# Reading a minibinder's interface with a DUF7793 protein

The binder covers a largely hydrophobic helix and neighboring loops on a DUF7793 domain-containing protein from Chitinimonas. It is a 74-residue minibinder that presents two helices and their connecting loop.

Target sequence: MQNTPYPLVWLGDEGILRIDYGRNPRIDLAAISSANAQHRALSLTPRPVLIRGEGTLTSTSEAEAFSISAPVCAITTAVALMQPNLAARLAVKLYLIYHRPPYPCQAFDDEAQALAWLSQYLPAMPENTAGG

Starting binder: SKEEIERRRKEEELEELKFRLEHLMEQIKRYKSGEGGNSENLSEEEKKELDELYEAVKKDYEEVLKKLKELESQ

A model of the two together, with the target as the first chain:
């Protein structure tokens, strides 16, 4: 049995949480739970998230339900979904129509644009916000 | 040969796309059946968008099947 190293989760220098599900990922409940646990280990402060994978992305109903559940919402300020190809566009469109995430959530085909959009949702540093 | 390699690449791409489209159609059917409960609260606009998406996916799926059949017959 082969365990993949995915999902890969890291905190970018700019404070944006990155999740990479790898090539042609099949995102099941175990995968998204792992990503959530890794995110939580990196930052309990809610953060914007960039989600990507290469090629075909599929997901299970359980993973999609988890993506809008309390464990995800508690640590997430916004999500940018990368659309690596036109076929992925259909899958993202279905997800957004049916699940209507309660956090700002938008699809992008350009990573620089996704990161710029996500920067609006970065947490303020507690000491930096007190100076008002 | 280079022709054989290119044909295999095209076939692999079509098989991958077929898999994606099958999963999307199955997921849309589950949502429309309401087994997860979420479809009970879909607006009329959302239902229309879902139906339009289903037809677009189905059309693409049928085209992929036709192309795979053409490659198989060569």
């Amino acid at each position: 049995m082969q365990n993949t190293p995915y999902p890969l989760v890291w905190l970018g220098d700019e404070g944006i949480l990155r999740i990479d599900y790898g090539r042609n990922p099949r995102i099941d409940l175990a995968a998204i739970s792992s990503a959530n646990a890794q995110h939580r280990a990196l930052s309990l402060t809610p953060r914007p998230v960039l989600i990507r994978g290469e090629g075909t992305l599929t997901s299970t109903s359980e993973a999609e339900a988890f993506s809008i559940s309390a464990p995800v919402c508690a640590i997430t300020t916004a999500v940018a979904l990368m659309q690596p190809n036109l076929a992925a566009r259909l899958a993202v469109k279905l997800y957004l129509i049916y699940h209507r995430p309660p956090y700002p959530c938008q699809a992008f085909d350009d990573e620089a644009q996704a990161l710029a959009w996500l920067s609006q949702y970065l947490p303020a540093m507690p000491e930096n916000t007190a100076g008002g | 040969s280079k022709e054989e390699i290119e044909r295999r690449r095209k076939e692999e791409e079509l098989e991958e796309l077929k898999f994606r489209l099958e999963h999307l159609m199955e997921q849309i059917k589950r949502y429309k059946s309401g087994e997860g409960g979420n479809s009970e609260n879909l607006s009329e606009e959302e239902k229309k968008e879902l139906d339009e998406l289903y037809e677009a996916v189905k059309k693409d799926y049928e085209e992929v099947l036709k192309k795979l059949k053409e490659l198989e017959s060569q």

All structures and changes in binding here are predictions, not measurements. Each candidate is made from the best design so far and compared with it. Residues belong to the binder unless marked as the target's.

## The first helix

Q: Candidate 1 is L17H/L24Y/Y31F, all in the first helix. L17 grazes target A87, L24 rests on target L90 and A91, and Y31 contacts target L94 and Y98 while hydrogen-bonding to target E64. True or false: predicted binding weakens.

A: True, and no reliable pose emerges. Tyrosine may crowd position 24, and phenylalanine lacks Y31's hydroxyl, but the mutations' effects cannot be separated.

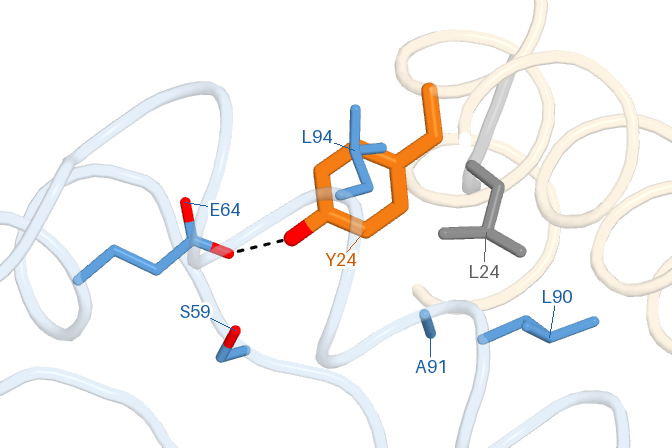
L24Y near target L90, A91 and L94, with the old side chain gray, the new one orange and target residues blue. In every panel, a dashed line is a polar contact in that particular model; the description keeps to bonds found in a majority of the models.

Q: Q27, in the same helix, lies against target L94. Suppose Q27E is introduced. What happens to binding?

A: It is predicted to weaken, and the binder's placement becomes uncertain. A negative charge may be unwelcome beside a leucine and near target E64.

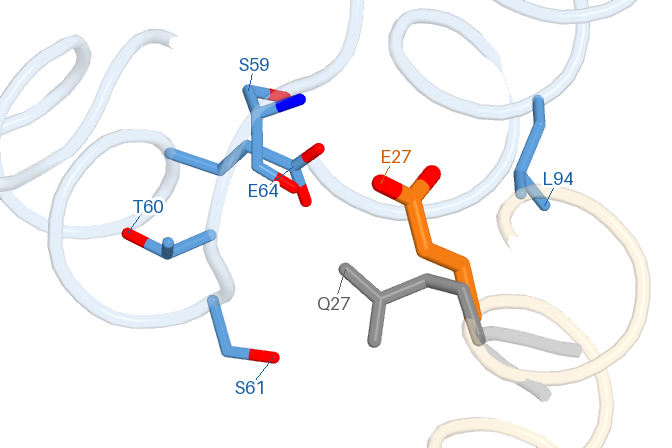
Q27E with target S61, E64 and L94.

Q: L17 only brushes target A87. Does L17Y gain or lose affinity?

A: Neither; predicted affinity is about the same. The ring settles on target A87 and the pose shifts. F19 reaches target T56, R20 meets target N85, and Q27 hydrogen-bonds to the backbone of target A91, without net benefit.

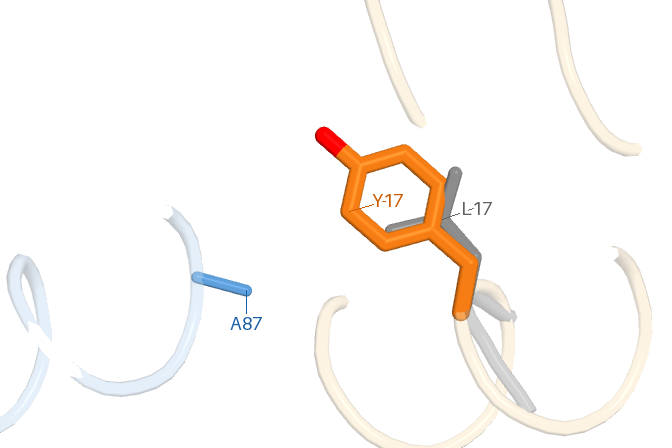
L17Y beside target A87.

Q: F19 leans on target R26. True or false: F19Y binds less tightly.

A: False; computed binding is roughly equal. Y19 has no lasting target contact, while L17 and L24 engage target A87 and E49 meets target I97. The target R26 contact seems dispensable.

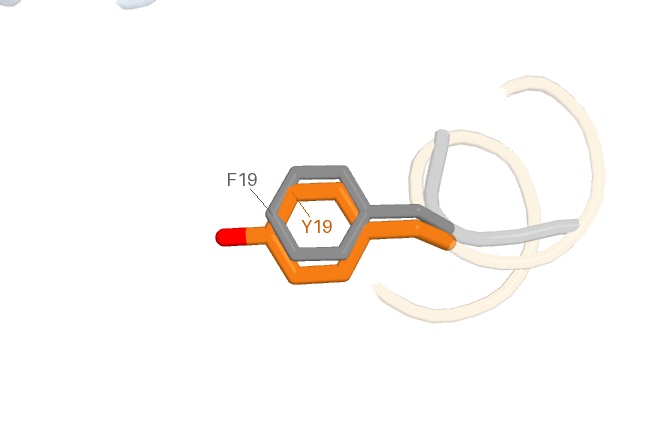
F19Y, with no target residue close enough to draw.

## Both helices and the connecting loop

Q: R20, in the first helix, touches target T56. E46, in the second, forms a salt bridge with target R100. What would R20M/E46Q do to binding?

A: It is predicted to improve greatly, and this becomes the best design so far. M20 touches target T56 and A87. Q46 lies against target R100 and hydrogen-bonds to the backbone of target I97 and Y98. E49 and L53 gain target I97, though L53 leaves target L90.

Methionine plausibly suits the nonpolar surface, and glutamine's amide can donate hydrogen bonds that glutamate cannot. Neither mutation can be credited alone.

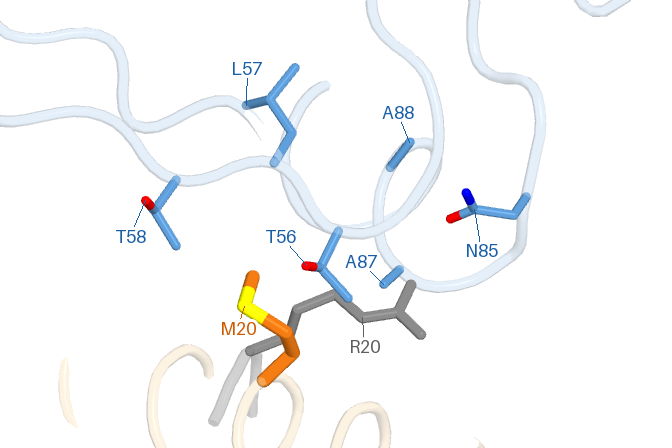
R20M among target T56, N85, A87 and A88.

Q: Loop residue L42 sits against target Y98. Explain whether L42F gains or loses affinity.

A: It loses predicted affinity. F42 still touches target Y98, and the G36 backbone gains a hydrogen bond to that tyrosine, so the contacts do not explain the loss.

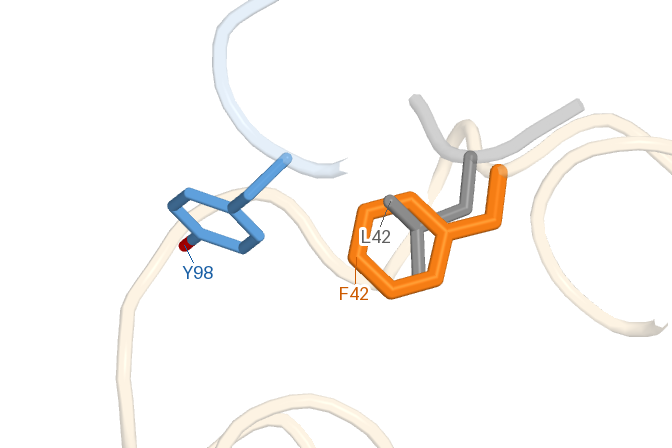
L42F beside target Y98.

Q: L24 contacts target L90 and A91, L42 contacts target Y98, and second-helix E49 contacts target I97. True or false: L24A/L42V/E49A binds less tightly.

A: True, by a wide predicted margin. A24 keeps only target L90, V42 scarcely reaches target Y98, and A49 stays on target I97. D60 also loses target L86. Together, the smaller side chains probably leave the interface underfilled.

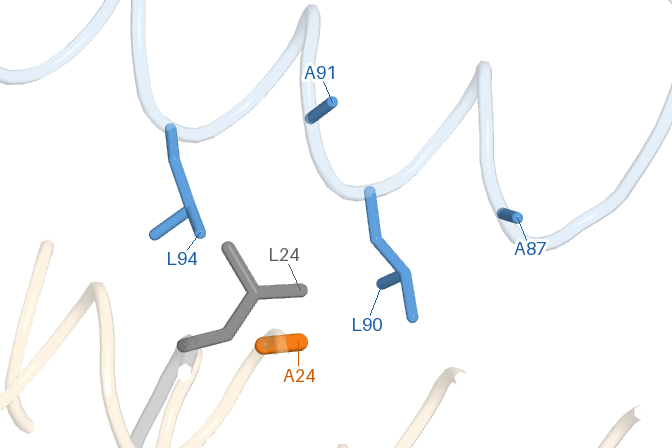
L24A with target A87, L90, A91 and L94.

Q: Y31 hydrogen-bonds to target E64 and rests on target L94 and Y98. Suppose it is mutated, giving Y31K. How does binding respond?

A: It is expected to improve, and Y31K is carried forward. K31 loses the hydrogen bond but keeps target L94 and Y98. M20 gains target N85, and L24 replaces Q27 against target L94. Lysine's long, flexible stem may preserve packing while letting the helix settle closer.

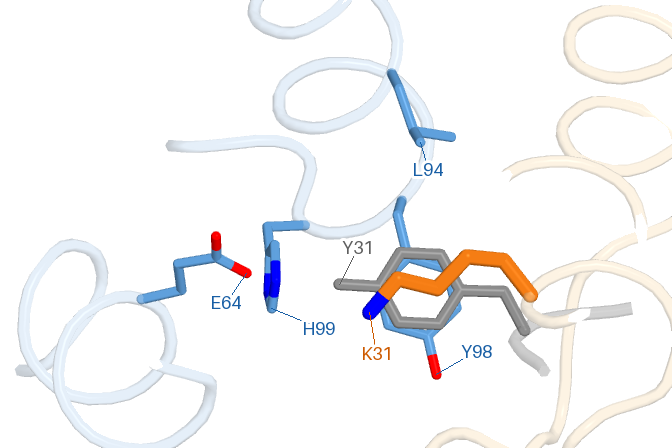
Y31K with target E64, L94, Y98 and H99.

Q: Loop residue G37 has no regular target partner. Does G37P gain or lose affinity?

A: Neither, in the prediction. P37 also stays clear of the target, and the loop apparently tolerates its rigidity.

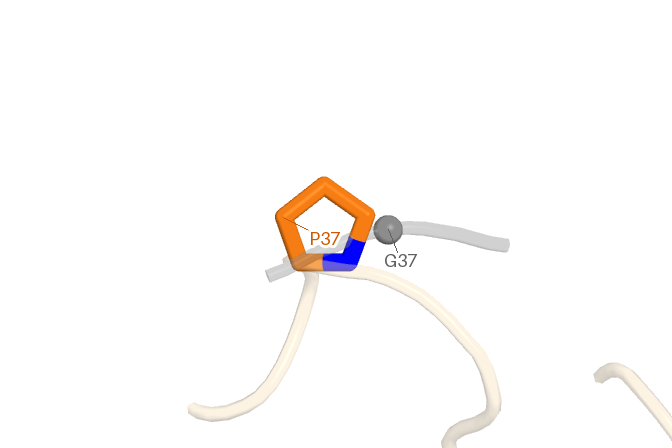
G37P, with no target residue near enough to show.

## Around target L90, L94 and I97

Q: In the second helix, E45 skims target R100 and L50 presses against target I97. True or false: E45M/L50Q weakens binding.

A: True; predicted binding falls steeply, with no dependable pose. A polar amide facing isoleucine is a plausible cause, though losing an acid near target R100 may contribute.

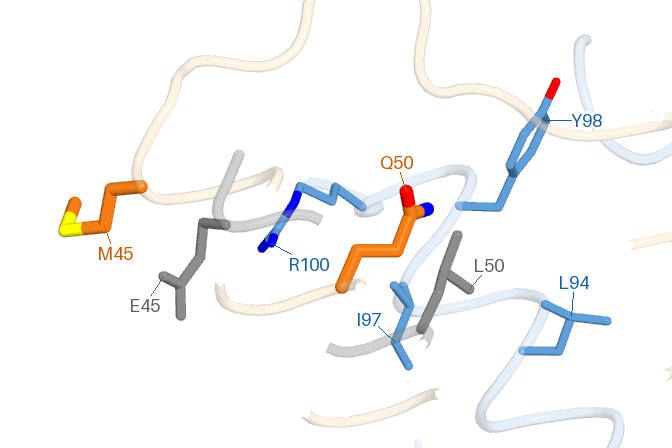
E45M/L50Q with target L94, I97, Y98 and R100.

Q: I28, in the first helix, contacts target L94. What would I28H do?

A: It is predicted to weaken binding severely, leaving the pose unresolved. A flat, polar ring probably fits this hydrophobic spot poorly.

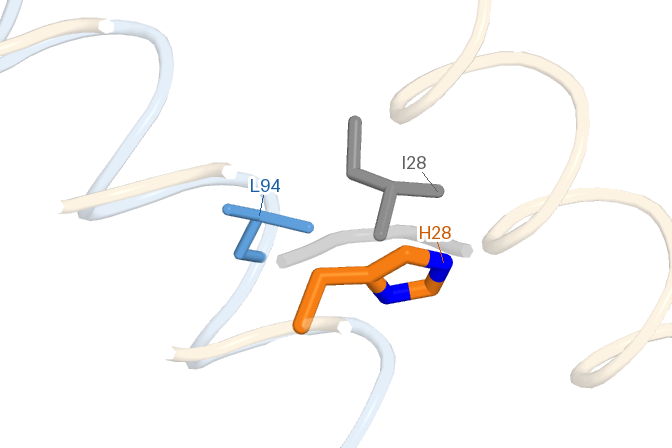
I28H beside target L94.

Q: L24 now spans target L90, A91 and L94, and K31 touches target L94 and Y98. Explain whether L24I/K31V gains or loses affinity.

A: It loses computed affinity. Both positions let go of target L94 while keeping their other partners, and M20 leaves target N85. These side chains, which branch close to the backbone, may lack the reach.

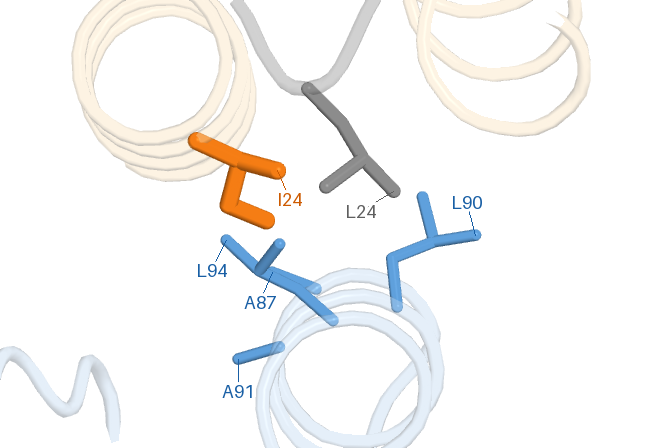
L24I with target A87, L90, A91 and L94.

Q: L24 and I28 share target L94, with L24 also on target L90 and A91. True or false: L24M/I28M binds less tightly.

A: True, much less tightly in the model. M28 retains target L94, but M24 keeps only target L90 and A91. Since methionine is also hydrophobic, shape likely matters at one or both positions.

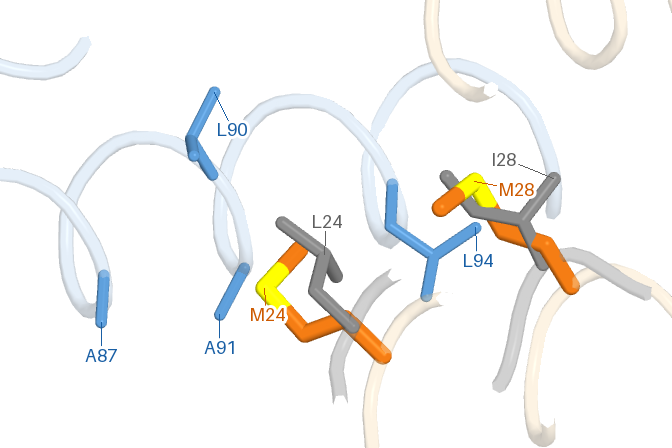
L24M/I28M with target A87, L90, A91 and L94.

## The edges of the interface

Q: In the first helix, L21 touches target A87, while E3 and H23 make no sustained target contact. Suppose E3K/L21M/H23E is introduced. What follows?

A: Predicted binding improves, and all three mutations are kept. M21 covers target L86 and A87, L17 gains target N85, and K3 and E23 remain unengaged. Methionine's reach is a plausible explanation, but L21M is not tested alone.

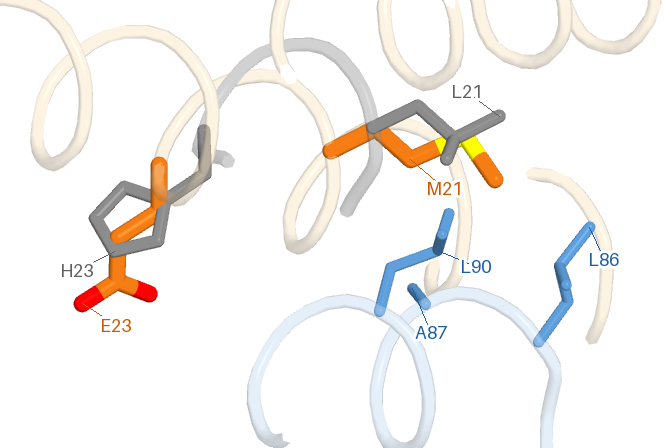
L21M and H23E with target L86, A87 and L90.

Q: Loop residue E35 has no steady partner. Q46 hydrogen-bonds to the backbone of target I97 and Y98 and touches target R100, while second-helix V57 contacts target L90. Does E35N/Q46F/V57P gain or lose affinity?

A: It suffers a large predicted loss, and no trustworthy pose is found. Phenylalanine cannot make glutamine's hydrogen bonds, and proline tends to disrupt helices. Either could be responsible.

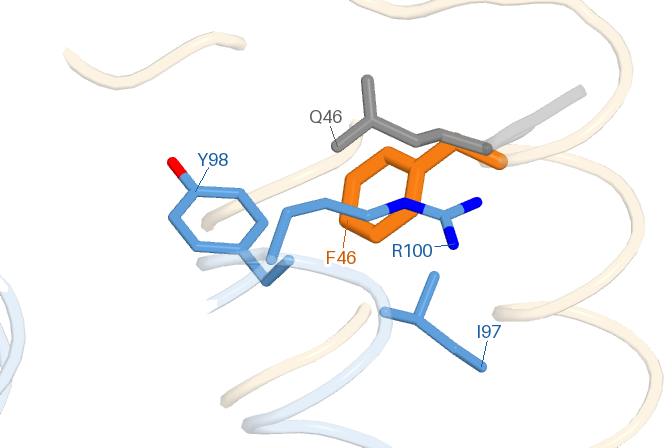
Q46F with target I97, Y98 and R100.

Q: E40, in the loop, makes no persistent target contact. True or false: E40K binds less tightly.

A: False; modelled binding is about equal. K40 just brushes target Y98, suggesting that charge matters little here.

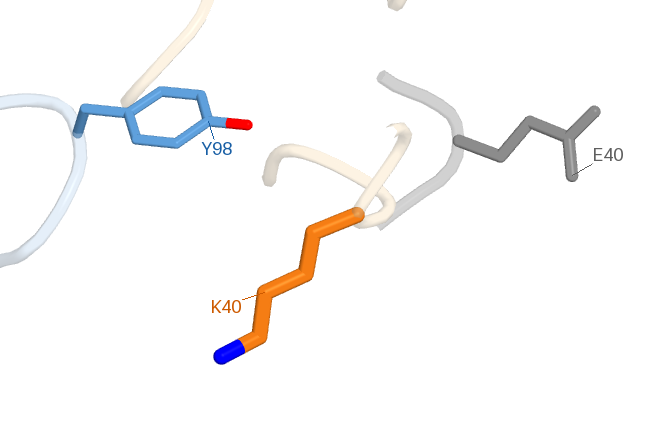
E40K near target Y98.

## What this target wants

The best design overall is candidate 14, carrying E3K/R20M/L21M/H23E/Y31K/E46Q. Its interface is confidently modelled, and its predicted binding is far better than the starting binder's.

Final binder: SKKEIERRRKEEELEELKFMMEELMEQIKRKKSGEGGNSENLSEEQKKELDELYEAVKKDYEEVLKKLKELESQ

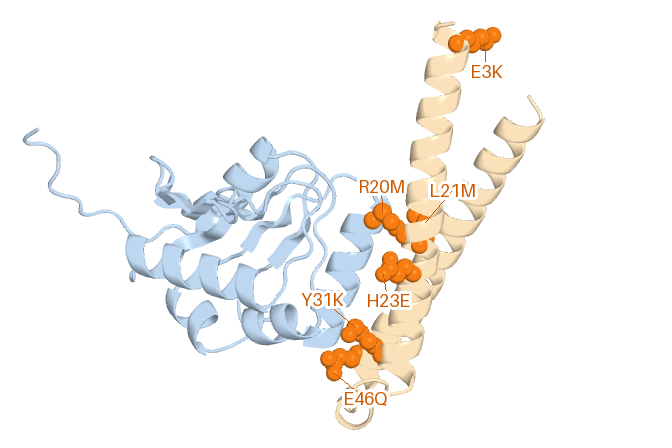
The final complex, with the target pale blue, the binder pale orange and side chains that differ from the start as orange spheres.

The predictions favor closely fitted aliphatic side chains along the target helix: L24, I28, L50, L53 and V57 cover target L90, A91, L94 and I97. At one end, flexible M20 and M21 lie over target N85 through A88. At the other, they favor lysine over tyrosine at 31 and leucine over phenylalanine at 42, both against target Y98. Q46 supplies hydrogen bonds to the target backbone, while E49 forms a salt bridge with target R100.

The predictions disfavor glutamate at 27 and histidine at 28. From combined mutations, and so less certainly, they also disfavor resizing or reshaping L24, shortening 31, 42 or 49, a polar residue at 50, phenylalanine at 46 and proline at 57. Positions 17, 19, 37 and 40 tolerate the single mutations tried, without predicted gain.